The target is a SHOCT domain-containing protein from Rhodococcus.

Target sequence: MSTVRATPDNEIAARLAAEFEGHIPKYRIEAVIAGCFADLRGIPAPDLPELGERLARQRLLDLIVRGQDMAIRAREAQLAAQHATDQYIRQVTGGSADDQIADAKALHESGAITAAEFEQLEARALEQKTLRRGEIPSR

Starting minibinder sequence: MSEEEAIEKLRKDFEEHLKRLEKAVDYYQKTSSESRKKLVKLFIENKIKFLRIKIDQAGDAFSEEVKEELEKLYNEKTEKLLKLI

Here is the predicted structure of the unmutated complex.
């Protein structure tokens, strides 16, 4: 029986998958393990399981730290549309809510913004219209 | 979901964002409305930041090879587009 197809130890994969469950997707854990054993090809076979598991664990821990940074950056990407809405309102002075909605609708119909981005602009314009009417009746 | 499926979903989503960027730049060039020009330019600028973040995320989530693939797609699409704004 041929001994190996250069696959990682199934017990190592199972331990690391259990250890990092909920933090790193399984396919990513498997890819890290495979990369670690590929990087260790020159290491004598008796040392390989222990070194491979230690290296893989360290790389997975490093991914968790970087994952916090990625979560922050992903949040920044999600806020980009909200920032565009706020910047538009600040830069387009004097326009009525109806004008702002018409502008947003034109952009949406052209495909330049998504339906979700249009809905955010519409909601913001209507919010500002409501606040202005609340101030005006007090006169 | 397999790694290959996750990468393909990422690539498809990234290309869709590039397509929207192209439409936004086209709208910017064609509209005579100054208010609409200002609005769409803000979305263009925010989309560029978003795409740069997605490229970096691809490297962290998958590999340098995947990051380089997305960066090539981004550069090919945007090289001429950004000169128009």
């Amino acid at each position: 029986m041929s001994t190996v197809r250069a696959t990682p130890d199934n017990e190592i994969a199972a331990r690391l998958a259990a250890e990092f469950e909920g933090h790193i997707p399984k396919y990513r854990i498997e890819a890290v393990i495979a990369g670690c054993f590929a990087d260790l090809r020159g290491i004598p076979a008796p040392d390989l399981p222990e070194l491979g598991e230690r290296l893989a664990r360290q790389r997975l821990l490093d991914l968790i730290v970087r994952g916090q940074d990625m979560a922050i950056r992903a949040r920044e990407a999600q806020l980009a549309a909200q920032h565009a809405t706020d910047q538009y309102i600040r830069q387009v002075t004097g326009g009525s809510a109806d004008d702002q909605i018409a502008d947003a609708k034109a952009l949406h119909e052209s495909g330049a913004i998504t339906a979700a981005e249009f809905e955010q602009l519409e909601a913001r314009a209507l919010e500002q219209k409501t606040l202005r009417r609340g101030e005006i009746p007090s006169r | 979901m397999s790694e290959e499926e996750a990468i393909e979903k990422l690539r498809k989503d990234f290309e869709e964002h590039l397509k929207r960027l192209e439409k936004a730049v086209d709208y910017y060039q064609k509209t005579s409305s100054e208010s609409r020009k200002k609005l769409v330019k803000l979305f263009i600028e925010n989309k560029i930041k978003f795409l740069r973040i997605k490229i970096d995320q691809a490297g962290d989530a998958f590999s340098e090879e995947v990051k380089e693939e997305l960066e090539k797609l981004y550069n090919e699409k945007t090289e001429k587009l950004l000169k128009l704004i």

All structures and binding effects described here were computed, not measured.

The first round tried F62W, which was a poorer predicted binder than the starting design, the initial reference. Binder F62, on helix 2, had rested against target Y27, and the tryptophan did the same. Elsewhere, the binder's own Y27 picked up a contact with target A106. The larger ring may have been harder to accommodate, but the contacts did not explain the decline.

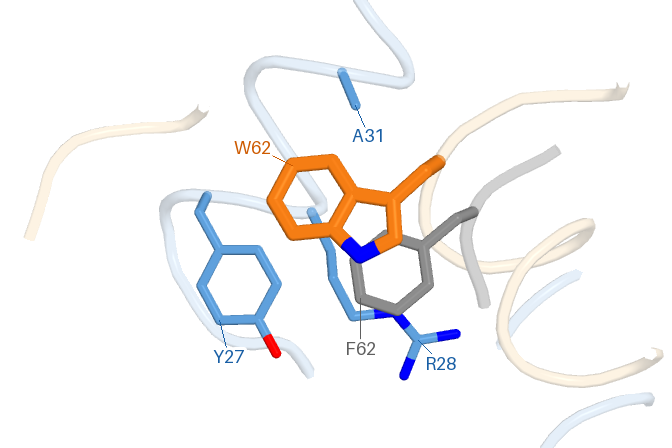
F62W beside target Y27, R28 and A31, with the old side chain in gray, the new one in orange and target residues in blue. Here and below, any dashes link polar atoms that lie close in one sampled model; only those that persist from model to model count as bonds in the text.

With K23Q+D56N, predicted affinity was lower. Binder K23, on helix 1, had touched target G111, while D56, on helix 2, had formed a salt bridge with target R73. The variant could not be placed on the target with confidence. Asparagine lacks the charge for that salt bridge, which was a plausible cause, though K23Q could have contributed too.

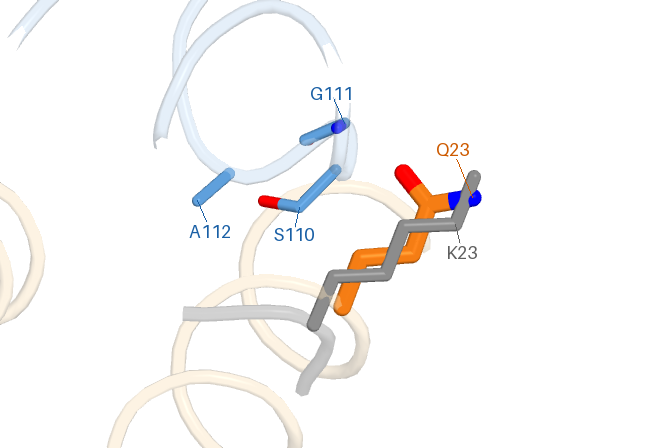
K23Q near target S110, G111 and A112.

F62M was about as likely to bind as the reference, by the model, and was not kept. Methionine gave up the packing against target Y27, and position 62 instead made a backbone hydrogen bond to target R28. An aromatic ring was apparently not essential here.

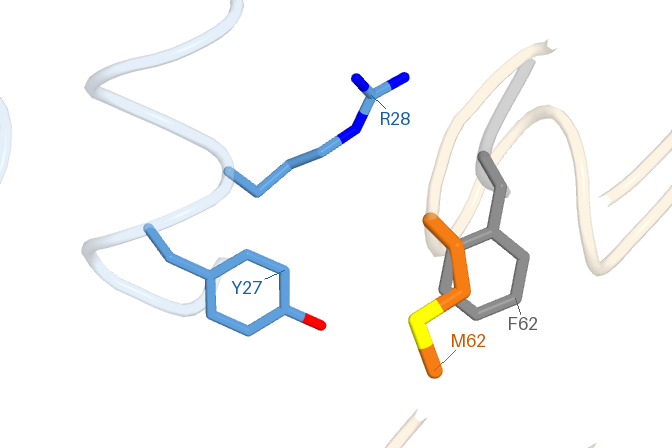
F62M next to target Y27 and R28.

K47R gave a better predicted binder and became the reference. The lysine, on helix 2, had only grazed target E117. Arginine formed a salt bridge with it and also hydrogen-bonded to the backbone of target A112, while binder L42 gained packing against target T85. Since both side chains are positive, the benefit probably came from arginine's reach and its broad guanidinium group, which can engage a carboxylate and a backbone carbonyl together.

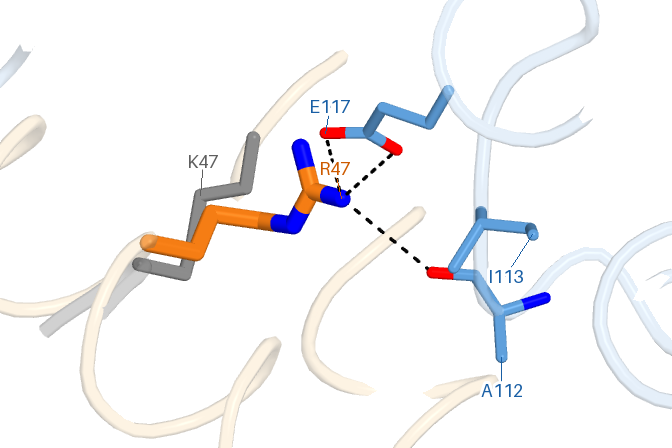
K47R with target A112, I113 and E117.

Y27S+N46S was far less likely to bind, by the model. The binder's Y27, on helix 1, had covered target A106, L107 and S110, and N46, on helix 2, had lain against target A81. No reliable pose emerged with the serines. Removing a large ring from a mostly nonpolar patch seemed the likelier cause, but neither substitution was tested alone.

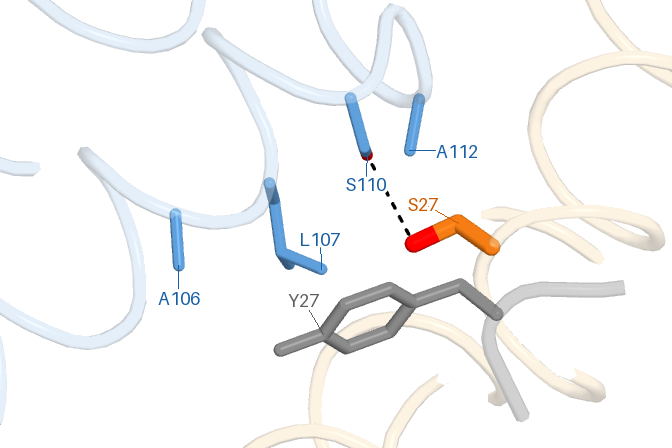
Binder Y27S facing target A106, L107, S110 and A112.

Predicted affinity was essentially unchanged by Q57M, so the reference stayed. Glutamine and methionine both packed against target M70 from helix 2, and binder L42 lost its contact with target Y88 in the variant. Making this side chain more hydrophobic brought no evident net benefit.

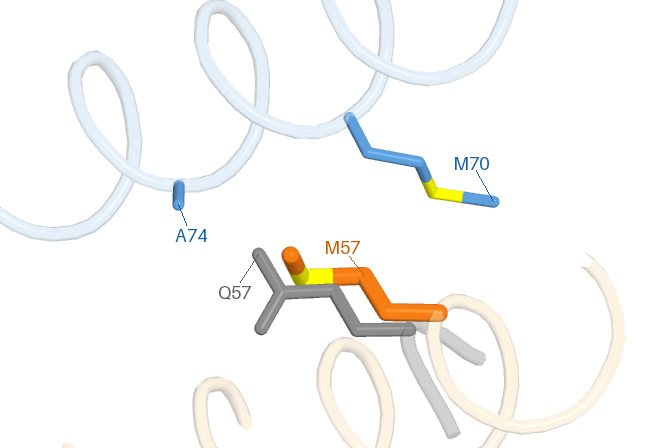
Q57M alongside target M70 and A74.

The next round, Y27Q+L42Y, produced a poorer predicted binder. Glutamine at binder position 27 still touched target L107 and S110 but no longer reached A106. On helix 2, L42 had packed against target T85 and Y88; tyrosine kept Y88, let go of T85 and added a hydrogen bond to target Q91. Binder R20 also lost its packing against target A112 and I113. The new hydrogen bond may not have made up for the thinner packing, although the blame could not be divided between the substitutions.

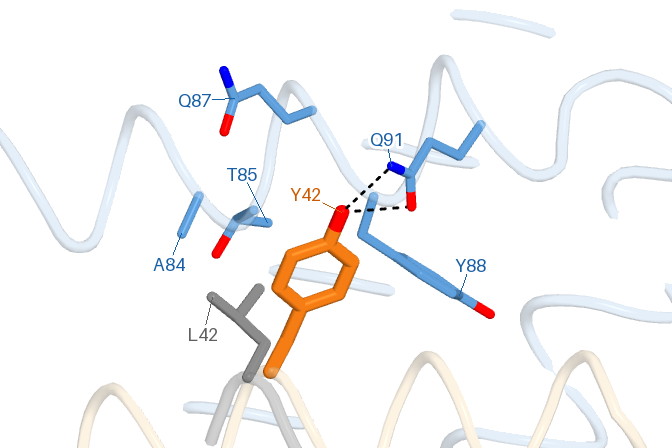
L42Y among target A84, T85, Q87, Y88 and Q91.

A24F lowered predicted affinity sharply. The alanine, on helix 1, had sat directly against A112 in a target loop, and the phenylalanine variant had no dependable docked structure. Where an alanine is already in contact, there is often little spare room, so the ring probably held the two surfaces apart.

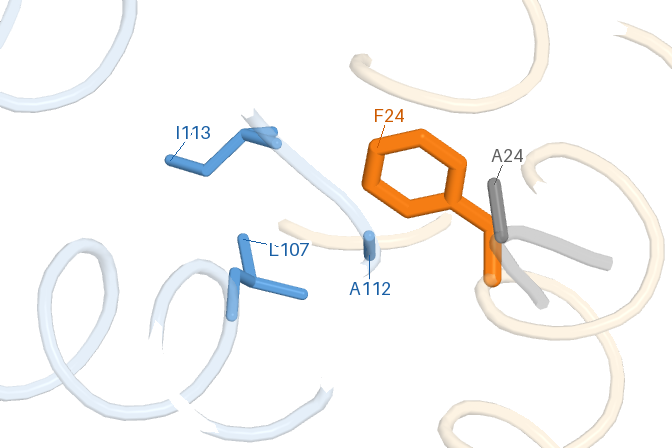
A24F near target L107, A112 and I113.

R36A+F43L was a much poorer predicted binder. Both positions lay on helix 2. R36 had made a salt bridge with target D103 and packed along D103, A106 and L107, while F43 had contacted target T85, I113, E117 and L121. The model could not settle on a pose for the variant. It had lost a charge pair and some hydrophobic bulk at once, and either might have been responsible.

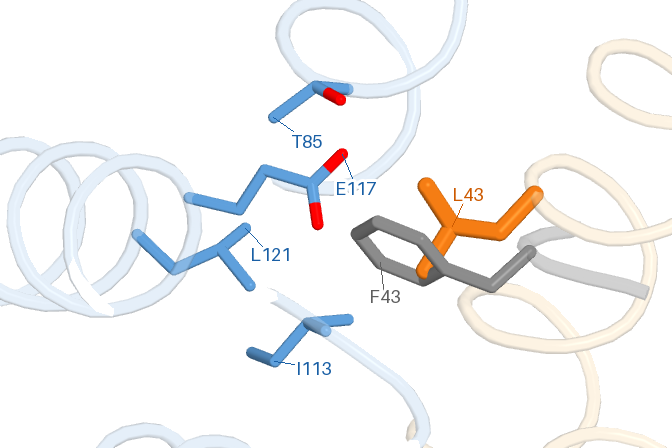
F43L with target T85, I113, E117 and L121.

By the model, D60I was more likely to bind, and it joined K47R in the reference. The aspartate, on helix 2, had packed against target R66 and formed a salt bridge with it. Isoleucine gave up the salt bridge but packed against target R66, G67 and M70, keeping the backbone hydrogen bond to target R28.

Other contacts shifted too. Binder L39 gained target A104, I53 gained M70, and F62 made a backbone hydrogen bond to R28, whereas binder R36 lost target L107, and K38 and L42 lost Y88. Covering the nonpolar surface around target G67 and M70 was apparently worth more than the charge pair, perhaps because salt bridges pay a cost for shedding water.

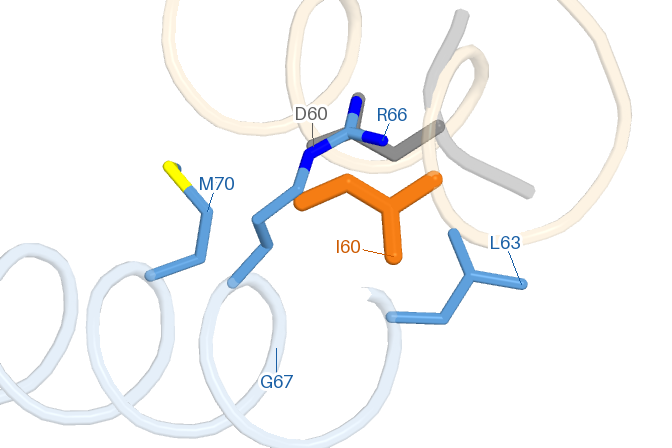
D60I against target L63, R66, G67 and M70.

Predicted affinity fell a long way with R36Y+I60Y, and the complex could not be modelled confidently. Tyrosine at binder position 36 could not reproduce arginine's salt bridge with target D103. At position 60, it may have been too large for the spot isoleucine had occupied against target R66, G67 and M70. The pair did not reveal which mattered more.

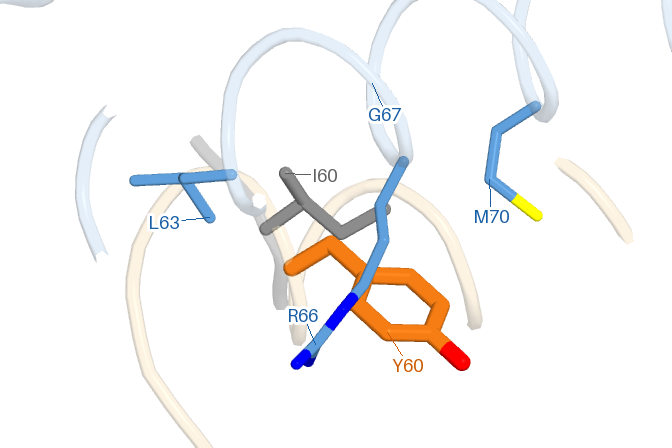
I60Y beside target L63, R66, G67 and M70.

R36W on its own was much less likely to bind, according to the model. Arginine had packed against target D103 and A106 and paired with the charge of D103. Tryptophan hydrogen-bonded to D103 and packed against D103, A104 and L107, but the salt bridge was gone. So were the hydrogen bond from binder S35 to target D103, and the packing of binder R20 on target I113 and binder Y27 on target S110. Together with the alanine and tyrosine variants, this suggested that a neutral side chain was a poor replacement for arginine here, even when it made contacts of its own.

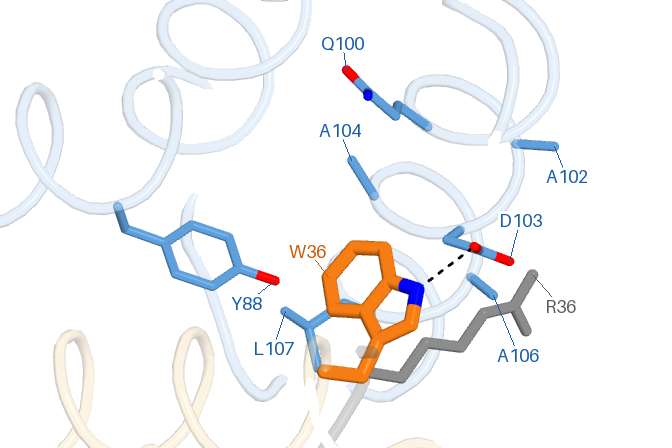
R36W near target Y88, D103, A104, A106 and L107.

L39W made a far poorer predicted binder. The leucine, on helix 2, had nestled among target Y88, D103, A104, L107 and L121, and no trustworthy pose was found with tryptophan. The likely reason was that leucine already filled this largely hydrophobic pocket, leaving no space for a rigid double ring.

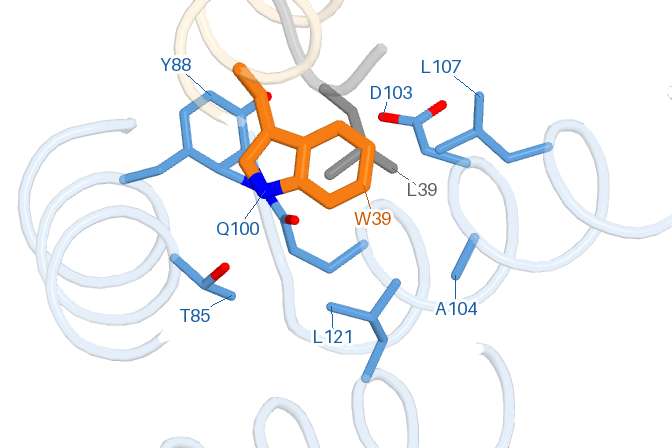
L39W amid target Y88, D103, A104, L107 and L121.

S2Q+F62L left predicted affinity about where it was and was not carried forward. Binder S2, in the N-terminal loop, had only brushed target Y27, and glutamine made no lasting contact. L62 preserved both the packing against target Y27 and the backbone hydrogen bond to R28, and binder E64 gained a salt bridge with target R66. Like methionine, leucine seemed an adequate stand-in for phenylalanine.

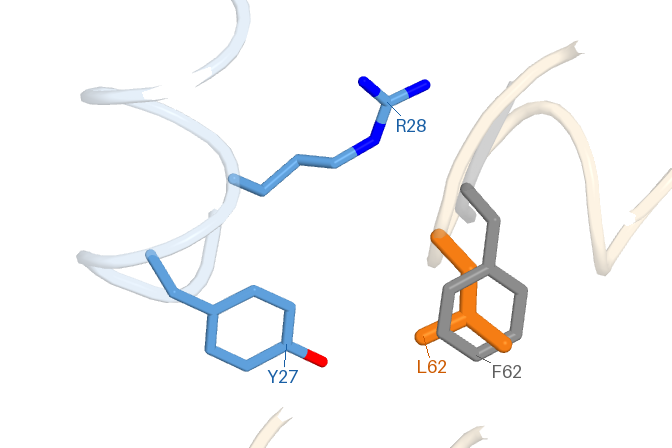
F62L next to target Y27 and R28.

S63G was neither a better nor a poorer predicted binder, and the reference was retained. The serine, in a binder loop, had no consistent contact with the target. Glycine made marginal contact with target R28, while binder F62 lost its backbone hydrogen bond to that residue. Neither change appeared to count for much.

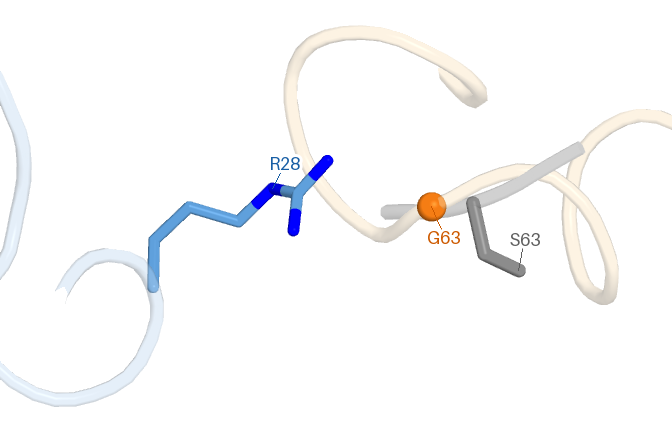
S63G near target R28.

R47M was less likely to bind, by the model. Methionine lost arginine's salt bridge with target E117 and its hydrogen bond to the A112 backbone, retaining only a faint contact with A112. Binder R20 took up a salt bridge with E117, but lost its hydrogen bonds to the backbone of target G111 and I113, along with its packing against I113. Since lysine had also fared worse than arginine, the site seemed to need the guanidinium group, with neither length nor charge alone being enough.

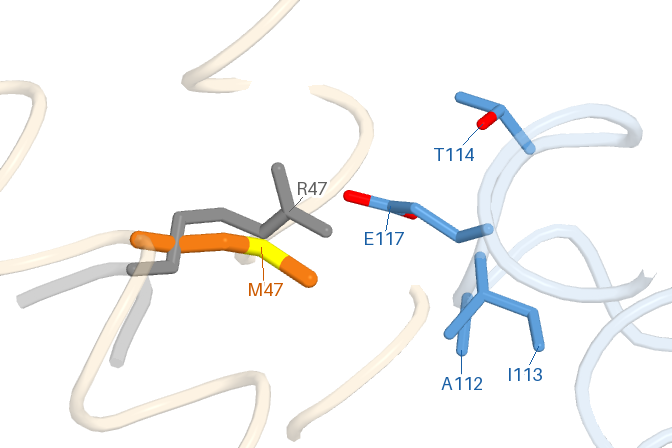
R47M with target A112, I113, T114 and E117.

K49E+G59E raised predicted affinity and became the reference. On helix 2, K49 had made no persistent target contact, and G59 had scarcely reached target R28. E49 formed a salt bridge with target R73, while E59 formed one with target R66 and made a backbone hydrogen bond to R28. Both glutamates suited this arginine-rich region, and E59 gave R66 an acidic partner of the kind D60I had removed. Their separate contributions were not established.

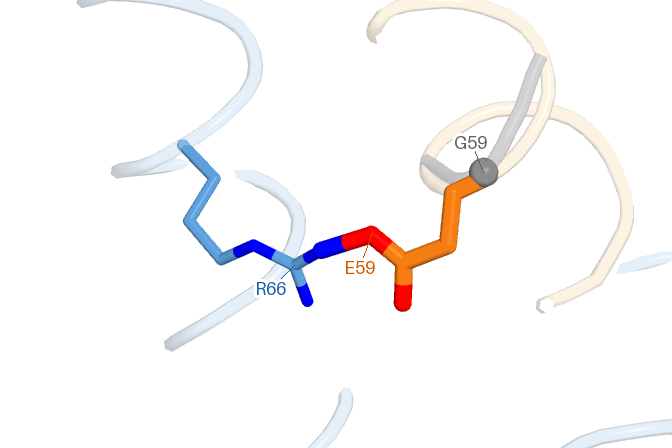
G59E beside target R66.

The best design overall carried K47R+K49E+G59E+D60I. It was a far better predicted binder than the starting design, and its interface was modelled with confidence.

Final sequence: MSEEEAIEKLRKDFEEHLKRLEKAVDYYQKTSSESRKKLVKLFIENRIEFLRIKIDQAEIAFSEEVKEELEKLYNEKTEKLLKLI

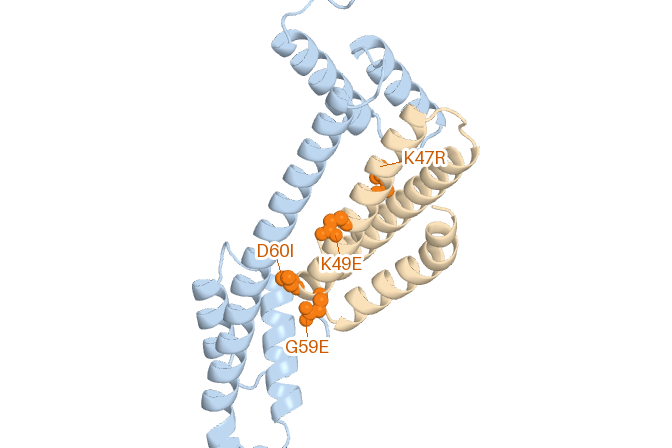
The whole final complex, with the target in pale blue, the binder in pale orange and the side chains that differ from the start as orange spheres.

Against this target, the predictions favored close-fitting nonpolar side chains flanked by complementary charges. Around target Y88, L107, A112, I113 and L121, that meant a small residue at binder position 24 and leucine at 39. Binder Y27, L42 and F43 also packed here and looked worth keeping, though they were only ever changed in pairs of substitutions. Arginine was preferred at binder 36, facing target D103, and at 47, linking target E117 with the A112 backbone. Binder R20, never substituted, held the same target loop.

Around target R66, M70 and R73, the predictions favored isoleucine over aspartate at binder 60, with acidic residues nearby: E49 and E59, supported as a pair, and probably D56. Binder positions 2, 57, 62 and 63 tolerated some change without a predicted gain. The changes to avoid, by the model, were large aromatics at binder 24 and 39, tryptophan at 62, and neutral replacements for the arginines at 36 and 47.